Client: The target is a cold-shock protein from Acetobacteraceae, possibly just one domain of it: PPRRDFGGGGFGDRPPRRDFDRDAGGPTYALNGTVKWFDQVRGFGFVTPDDGGQDVFLHSSVLHRAGRQDLQQGEKVSLEVRDGQRGRQAVVLK

The starting minibinder is: SSSEELRRSRRLIRYMIEALEELEERLGPKSREIVRKYIRKARKMRNEPVTLIDIYFMIGLFVTELAKVEGISDREAMRRFQELMERYERRLRQ

Co-folded model of the target and the binder:
Amino acid sequence: PPRRDFGGGGFGDRPPRRDFDRDAGGPTYALNGTVKWFDQVRGFGFVTPDDGGQDVFLHSSVLHRAGRQDLQQGEKVSLEVRDGQRGRQAVVLK
Amino acid sequence: SSSEELRRSRRLIRYMIEALEELEERLGPKSREIVRKYIRKARKMRNEPVTLIDIYFMIGLFVTELAKVEGISDREAMRRFQELMERYERRLRQ
Repeated sequence: PPRRDFGGGGFGDRPPRRDFDRDAGGPTYALNGTVKWFDQVRGFGFVTPDDGGQDVFLHSSVLHRAGRQDLQQGEKVSLEVRDGQRGRQAVVLK
Repeated sequence: SSSEELRRSRRLIRYMIEALEELEERLGPKSREIVRKYIRKARKMRNEPVTLIDIYFMIGLFVTELAKVEGISDREAMRRFQELMERYERRLRQ
């Protein structure tokens, strides 16, 4: 499950940009925050935003595009995020 | 690949619900209230065309809320819930 690209069935180097593409997911905005936690096995985690709003969901595909495989609790990060149906979701990790 | 993704999503939701129902039986009143909320959300998702990312998003929200009430770290809550889900995955994979 942490492999959003899905190993056997959907694992491609650059899959079509479905729910992570900025154009497909609507406008994005910059946000700084602190990593709350990241589960490397399942490939997701959350960031506590500096602005005090809702925590930001972060999928491993975003990390992989930035050349990362993991994040540490308490690490400061700069993101581009978008508002989604279930909450704020990271689109880019700088 | 689309129907394979849908089958994976349905299995993952099933494992999540089984794990949540076990926790509902084991945890105290404040935690049980949170668990019941997420059981309702997960059951609703079974009737929707949701992605694996949608499900992981909801799992993350759940473990974050549960960790606060249980007085444990988000990582520990995620690890415990992941272990529980994996037990159900092994049982139901047959």

Where does it sit?

Consultant: Every structure and outcome here is a computational prediction, not a measurement. The binder's third and fourth helices cover an aromatic face formed by the target's Trp37, Phe44, Phe46, Phe57 and His59. The target's Arg42 and Arg86 flank that face.

Client: How does Glu5→Arg alter the way the binder recognises the target?

Consultant: Predicted recognition is essentially unchanged. Position 5, in the binder's first helix, makes no lasting target contact with either charge. The starting design remains the current lead.

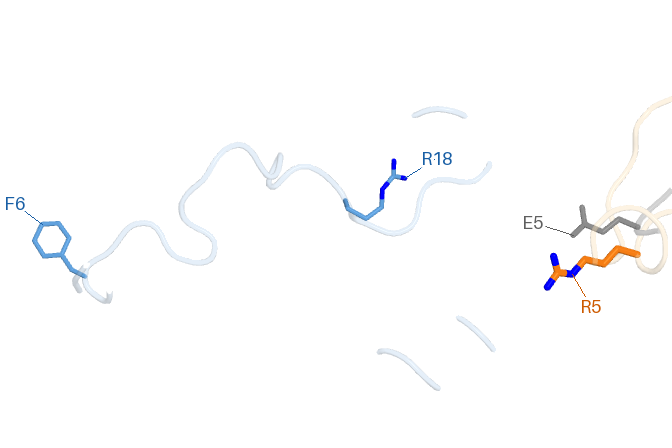
Glu5→Arg with target Phe6 and Arg18, showing the old side chain in gray, the new one in orange and target residues in blue. Each close-up shows one of several predicted models, with close polar atoms joined by dashes; only those that persist from model to model count as bonds in the text.

Client: A basic question: what does Ser1→Leu/Phe57→Glu do to affinity?

Consultant: It reduces predicted affinity, and the pair is dropped. Binder Ser1 has no stable contact, while binder Phe57, in the third helix, rests against target Phe46, Phe57, Arg86 and Gly87. The variant has no reliable placement on the target. Putting a charge against aromatic rings is the likelier cause, though neither change is tested alone.

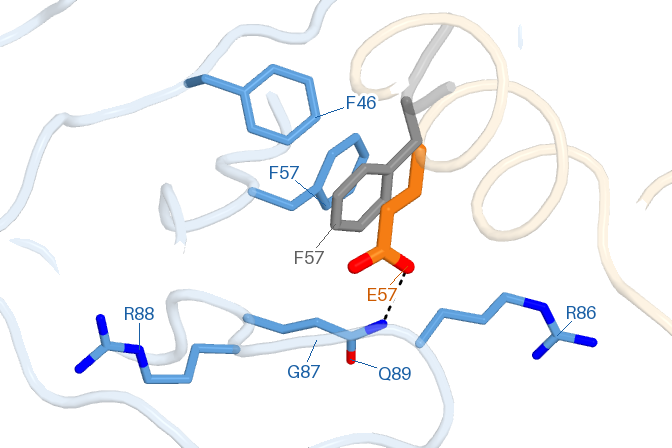
Phe57→Glu with target Phe46, Phe57 and Arg86 through Gln89.

Client: Tell me what Gly60→Glu does to affinity.

Consultant: It leaves predicted affinity about the same, so it is not kept. Gly60, in the third helix, only grazes the target's aromatics. Glutamate forms a salt bridge with target Lys36 and packs on Phe46, but sits near the negative Asp55. The binder also shifts, and its Asp74 loses a hydrogen bond to target Trp37. Gains and losses may cancel.

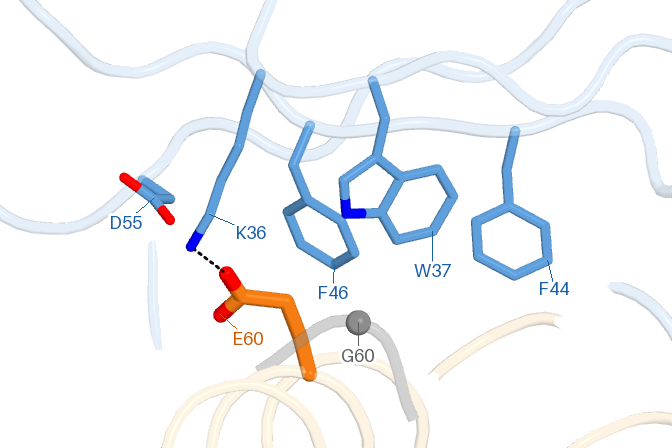
Gly60→Glu with target Lys36, Trp37, Phe44, Phe46 and Asp55.

Client: Should Tyr56→Leu be considered a gain-of-binding variant?

Consultant: Yes, the predicted gain is large, and this becomes the current lead. Tyrosine at this third-helix position leans on target Phe44; leucine reaches both Phe44 and Phe57. A compact, branched hydrophobic side chain probably fits between those rings better than another ring does.

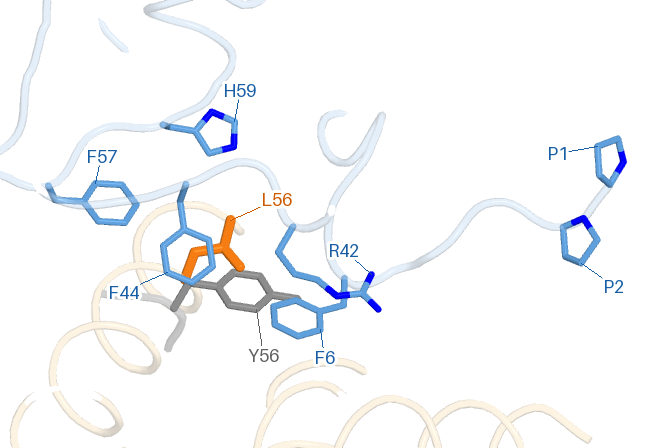
Tyr56→Leu with nearby target residues, including Phe44, Phe57 and His59.

Client: Suppose Phe57→Gln/Arg75→Leu were introduced. What would happen to binding?

Consultant: It is predicted to improve, and both changes join the current lead. Gln57 gives up the old ring's contact with target Phe46 but still lies on target Phe57. Its amide hydrogen-bonds to Gln89 and to the backbone of Arg86 and Arg88 on the target. In the fourth helix, Arg75 hardly reaches the target, whereas leucine packs on its Trp37 and Asp39. The binder's first helix also gains contacts with target Asp5 and Phe6, although salt bridges to target Lys36 and Arg42 go. Either change, or both, could be responsible.

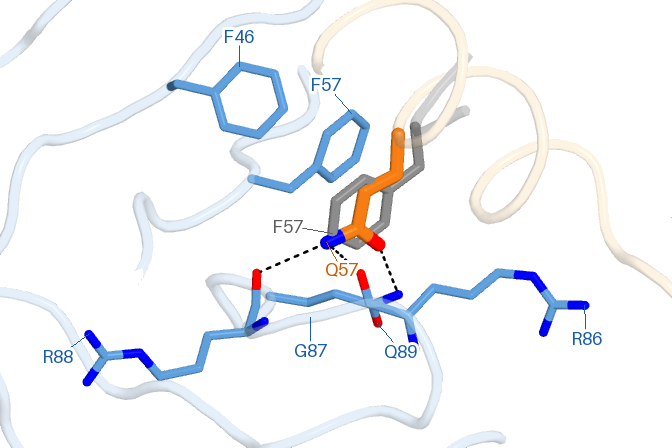
Phe57→Gln with target Phe46, Phe57 and Arg86 through Gln89.

Client: How does Gln57→Ala/Gln82→Glu alter recognition?

Consultant: Predicted recognition worsens sharply, so the current lead stays. Ala57 still touches target Phe57 but cannot make glutamine's hydrogen bonds. In the fourth helix, Glu82 trades a hydrogen bond to target Arg42 for a salt bridge, loses target Phe11 and brings a negative charge near target Asp39. The lost bonds and the repulsion are both plausible costs, and this step cannot separate them.

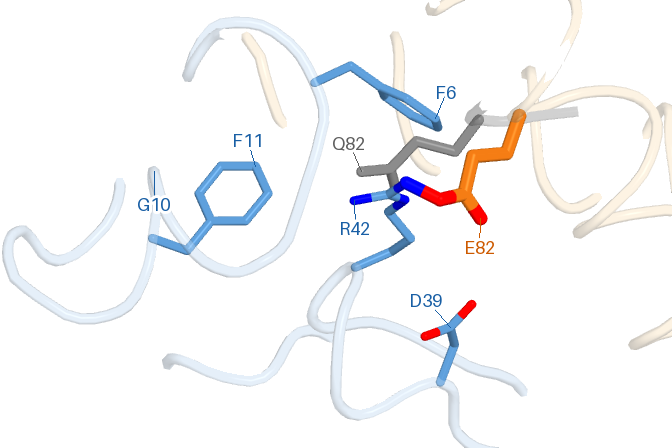
Gln82→Glu with target Phe6, Gly10, Phe11, Asp39 and Arg42.

Client: What does Leu56→Phe/Arg93→Ile do to affinity?

Consultant: It reduces predicted affinity, and neither change is kept. In the current lead, Leu56 touches target Phe11, Phe44 and Phe57; phenylalanine exchanges Phe11 for His59. Near the binder's end, Arg93 has a salt bridge to target Asp5 and a hydrogen bond to the backbone of target Arg3, while isoleucine merely rests on Pro2. The result fits a preference for leucine at 56, but the lost polar contacts could also explain it.

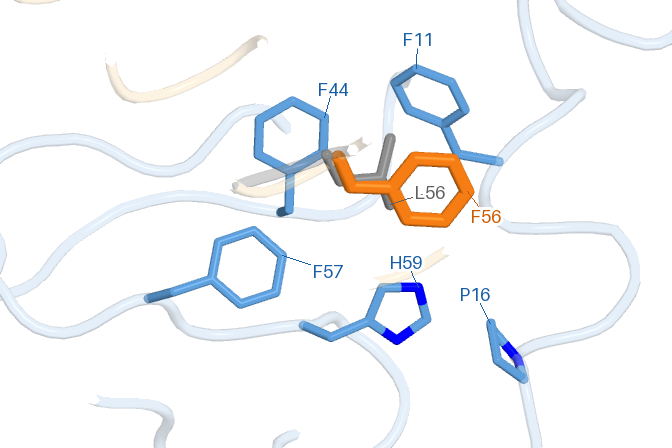
Leu56→Phe with target Phe11, Pro16, Phe44, Phe57 and His59.

Client: Tell me what Leu12→Ser/Leu61→Ile does to affinity.

Consultant: It lowers predicted affinity, so both are discarded. Leu12, in the first helix, packs on target Phe6 and Phe11, and the small, polar serine holds neither. In the third helix, Ile61 keeps leucine's contact with target Phe46. The binder shifts, and its Arg8, Arg11 and Tyr15 lose their bonds to target Asp5. That suggests a loosened hold on the target's N-terminal stretch, although isoleucine's different shape may contribute.

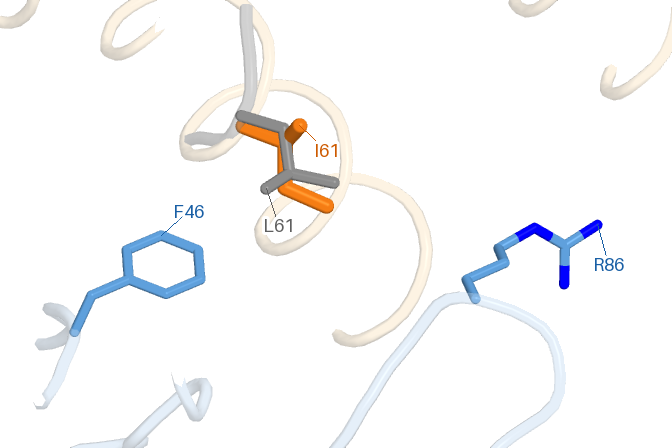
Leu61→Ile with target Phe46 and Arg86.

Client: Should Gln82→Phe count as a gain-of-binding variant?

Consultant: No, it is predicted to lose binding and is set aside. The ring retains glutamine's packing on target Phe6, Phe11 and Arg42 and adds Phe44, but cannot hydrogen-bond to Arg42. Binder Val63 and Thr64 also lose hold of target Trp37. Extra bulk here seems to come at the expense of contacts elsewhere.

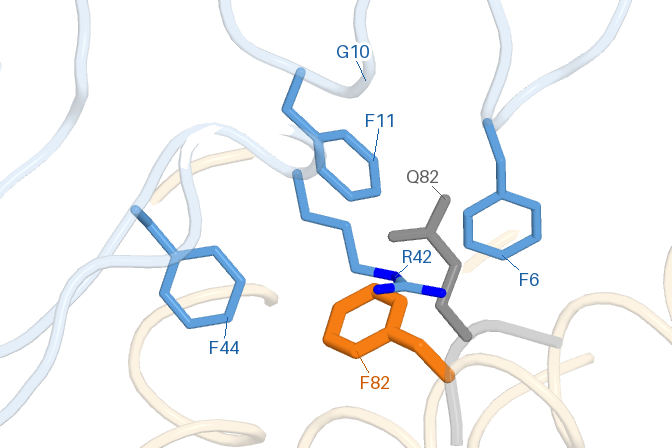
Gln82→Phe with target Phe6, Gly10, Phe11, Arg42 and Phe44.

Client: Suppose Val63→Glu were introduced. What would happen?

Consultant: Predicted binding weakens, so valine stays. From the third helix, Val63 packs on target Trp37. Glutamate abandons that contact for a salt bridge with target Arg42, and the first helix loses some contact with target Asp5 and Phe6. The charge pair apparently does not repay the lost hydrophobic packing.

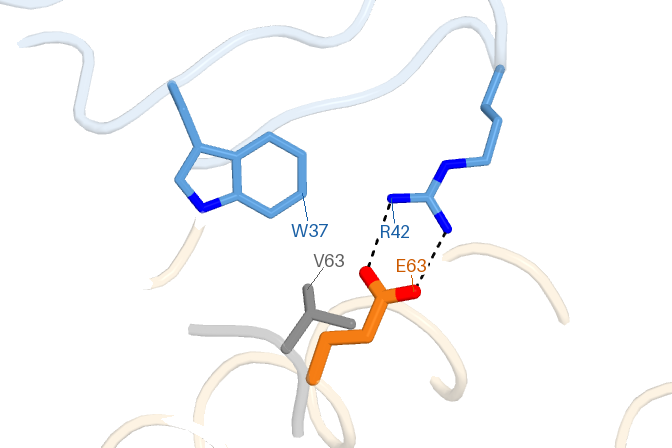
Val63→Glu with target Trp37 and Arg42.

Client: How does Glu86→Leu alter recognition?

Consultant: Predicted recognition hardly changes, and the current lead stands. Glu86, in the fourth helix, touches target Phe6, while leucine touches target Arg4 instead. Other contacts with that end of the target reshuffle, with no evident net benefit.

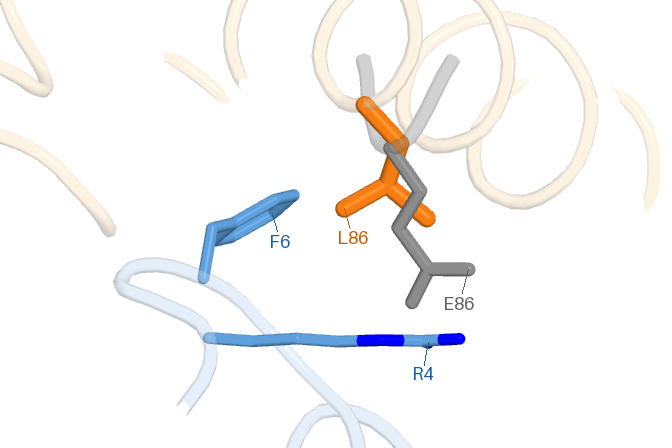
Glu86→Leu with target Arg4 and Phe6.

Client: Another basic question: what does Met78→Asn do to affinity?

Consultant: It raises predicted affinity, and Asn78 enters the current lead. Methionine at this fourth-helix position packs on target Arg42 and Phe44. Asparagine keeps Phe44, picks up Trp37 and hydrogen-bonds to target Asp39. Binder Glu83 also gains a salt bridge to target Arg42. A short, neutral amide seems well suited to a spot where aromatic rings meet an acidic side chain.

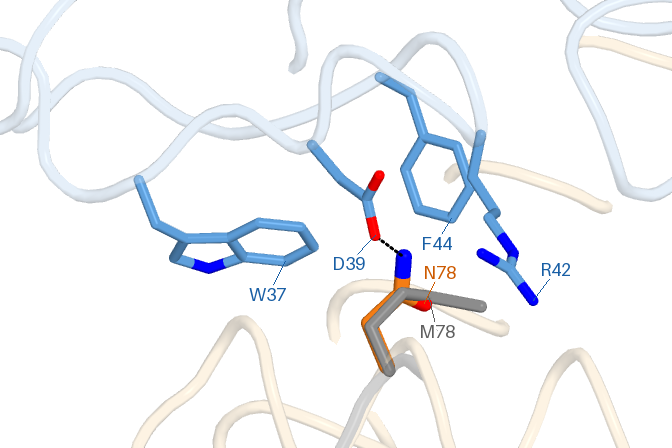
Met78→Asn with target Trp37, Asp39, Arg42 and Phe44.

Client: Tell me what Leu61→Lys/Gln82→Phe does to affinity.

Consultant: It lowers predicted affinity greatly, and both are rejected. Lys61 leaves target Phe46, where leucine packs, and hydrogen-bonds to the backbone of target Arg86. Binder Gln57 loses its bond to the backbone of target Arg88. Phe82 adds target Phe6 and Phe11 to glutamine's contacts with Arg42 and Phe44. Since Phe82 alone is unfavorable in the previous lead, lysine cannot take all the blame, though uncovering Phe46 may deepen the loss.

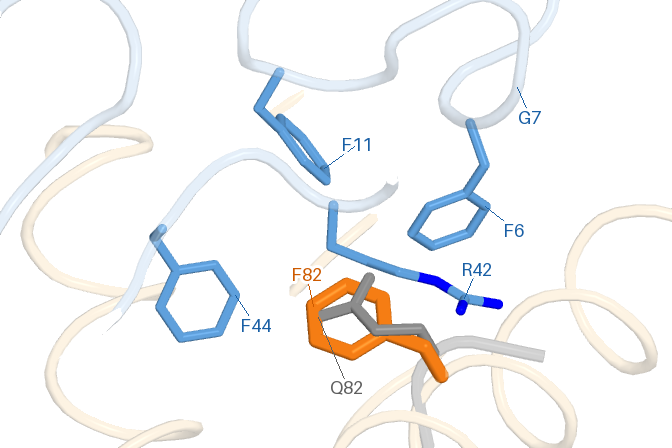
Gln82→Phe with target Phe6, Gly7, Phe11, Arg42 and Phe44.

Client: Should Asn78→His be considered a gain-of-binding variant?

Consultant: No, it shows a large predicted loss, so asparagine stays. Histidine still packs on target Trp37 and Phe44 and hydrogen-bonds to Asp39, so its own contacts do not explain the drop. However, the binder shifts: its Leu12 and Leu56 lose target Phe11, and its Ile53 loses target Pro16. Perhaps the rigid ring can make those local contacts only by displacing the binder.

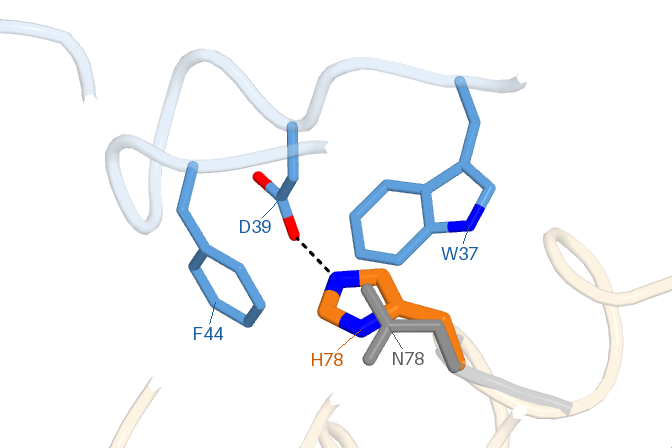
Asn78→His, with the old binder laid onto the new pose, beside target Trp37, Asp39 and Phe44.

Client: Suppose Asn78→Asp were introduced. What would happen to binding?

Consultant: It is expected to weaken greatly, and the change is dropped. Aspartate keeps target Trp37 and forms a salt bridge with Arg42, but loses Phe44 and the hydrogen bond to Asp39. The binder again shifts and loses target Phe11 and Pro16. Because aspartate is nearly asparagine's shape, the likely cause is chemical: a hydrogen-bond donor gives way to a negative charge beside target Asp39.

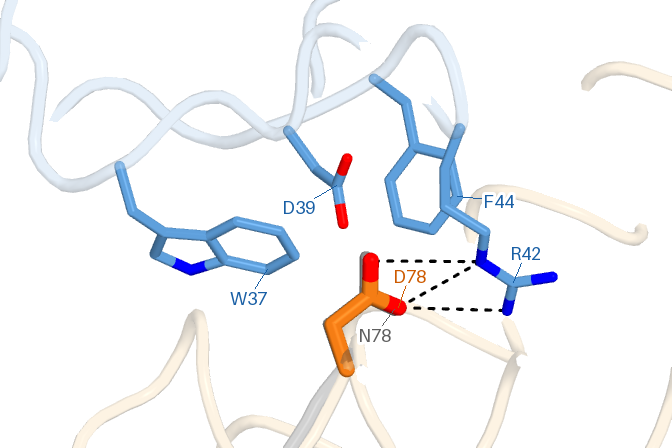
Asn78→Asp, with the old binder laid onto the new pose, beside target Trp37, Asp39, Arg42 and Phe44.

Client: How does Arg79→Gln alter recognition?

Consultant: Predicted recognition is about the same, so it is not adopted. Both side chains only brush target Asp39 and Arg42 from the fourth helix. Binder Glu83 loses its salt bridge to target Arg42 without obvious cost.

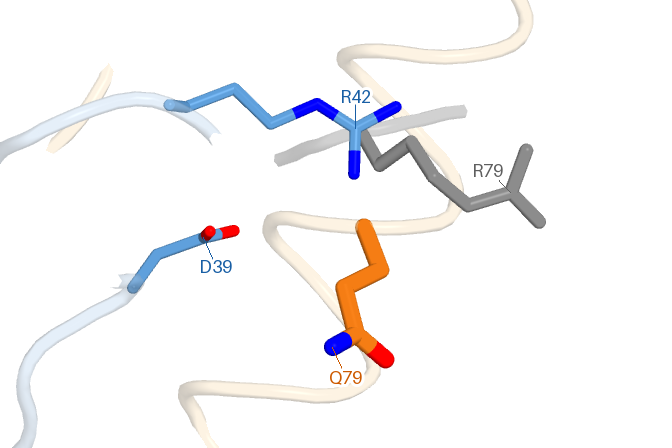
Arg79→Gln with target Asp39 and Arg42.

Client: Which design comes out best overall?

Consultant: The one carrying Tyr56→Leu/Phe57→Gln/Arg75→Leu/Met78→Asn. It is predicted to bind far better than the starting design, with a confidently modelled interface.

Its sequence is: SSSEELRRSRRLIRYMIEALEELEERLGPKSREIVRKYIRKARKMRNEPVTLIDILQMIGLFVTELAKVEGISDLEANRRFQELMERYERRLRQ

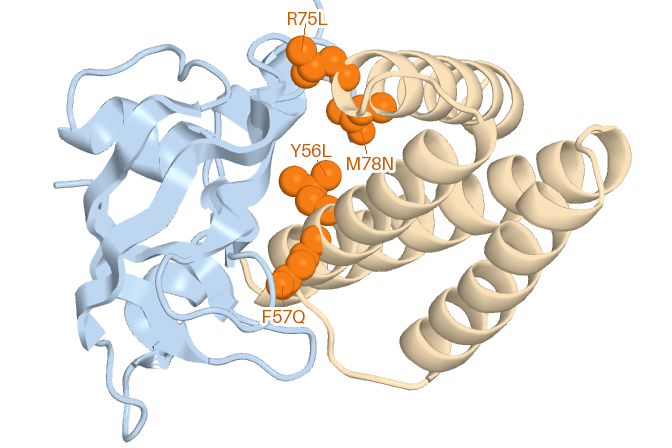
The whole final complex, with the target pale blue, the binder pale orange and side chains that differ from the start as orange spheres.

Client: So what does this target want from a binder?

Consultant: The predictions favor aliphatic side chains on its aromatic face. The clearest case is binder Leu56, against target Phe11, Phe44 and Phe57. Binder Val63 covers target Trp37. Binder Leu61 on target Phe46, and Leu12 on target Phe6 and Phe11, also look worth keeping, though they are only changed in pairs.

At the edges, the predictions favor neutral amides. Binder Asn78 hydrogen-bonds to target Asp39 and does better than methionine, histidine or aspartate. Binder Gln82 lies against target Arg42. Binder Gln57 bonds to the target's Arg86 to Gln89 segment, though it shares its credit with Leu75.

They disfavor rings at binder positions 56, 78 and 82, negative charge beside target Asp39, and trading hydrophobic packing for a salt bridge. The changes tried at binder positions 5, 60, 79 and 86 make little predicted difference. A new contact seems worthwhile only when the rest of the interface stays seated.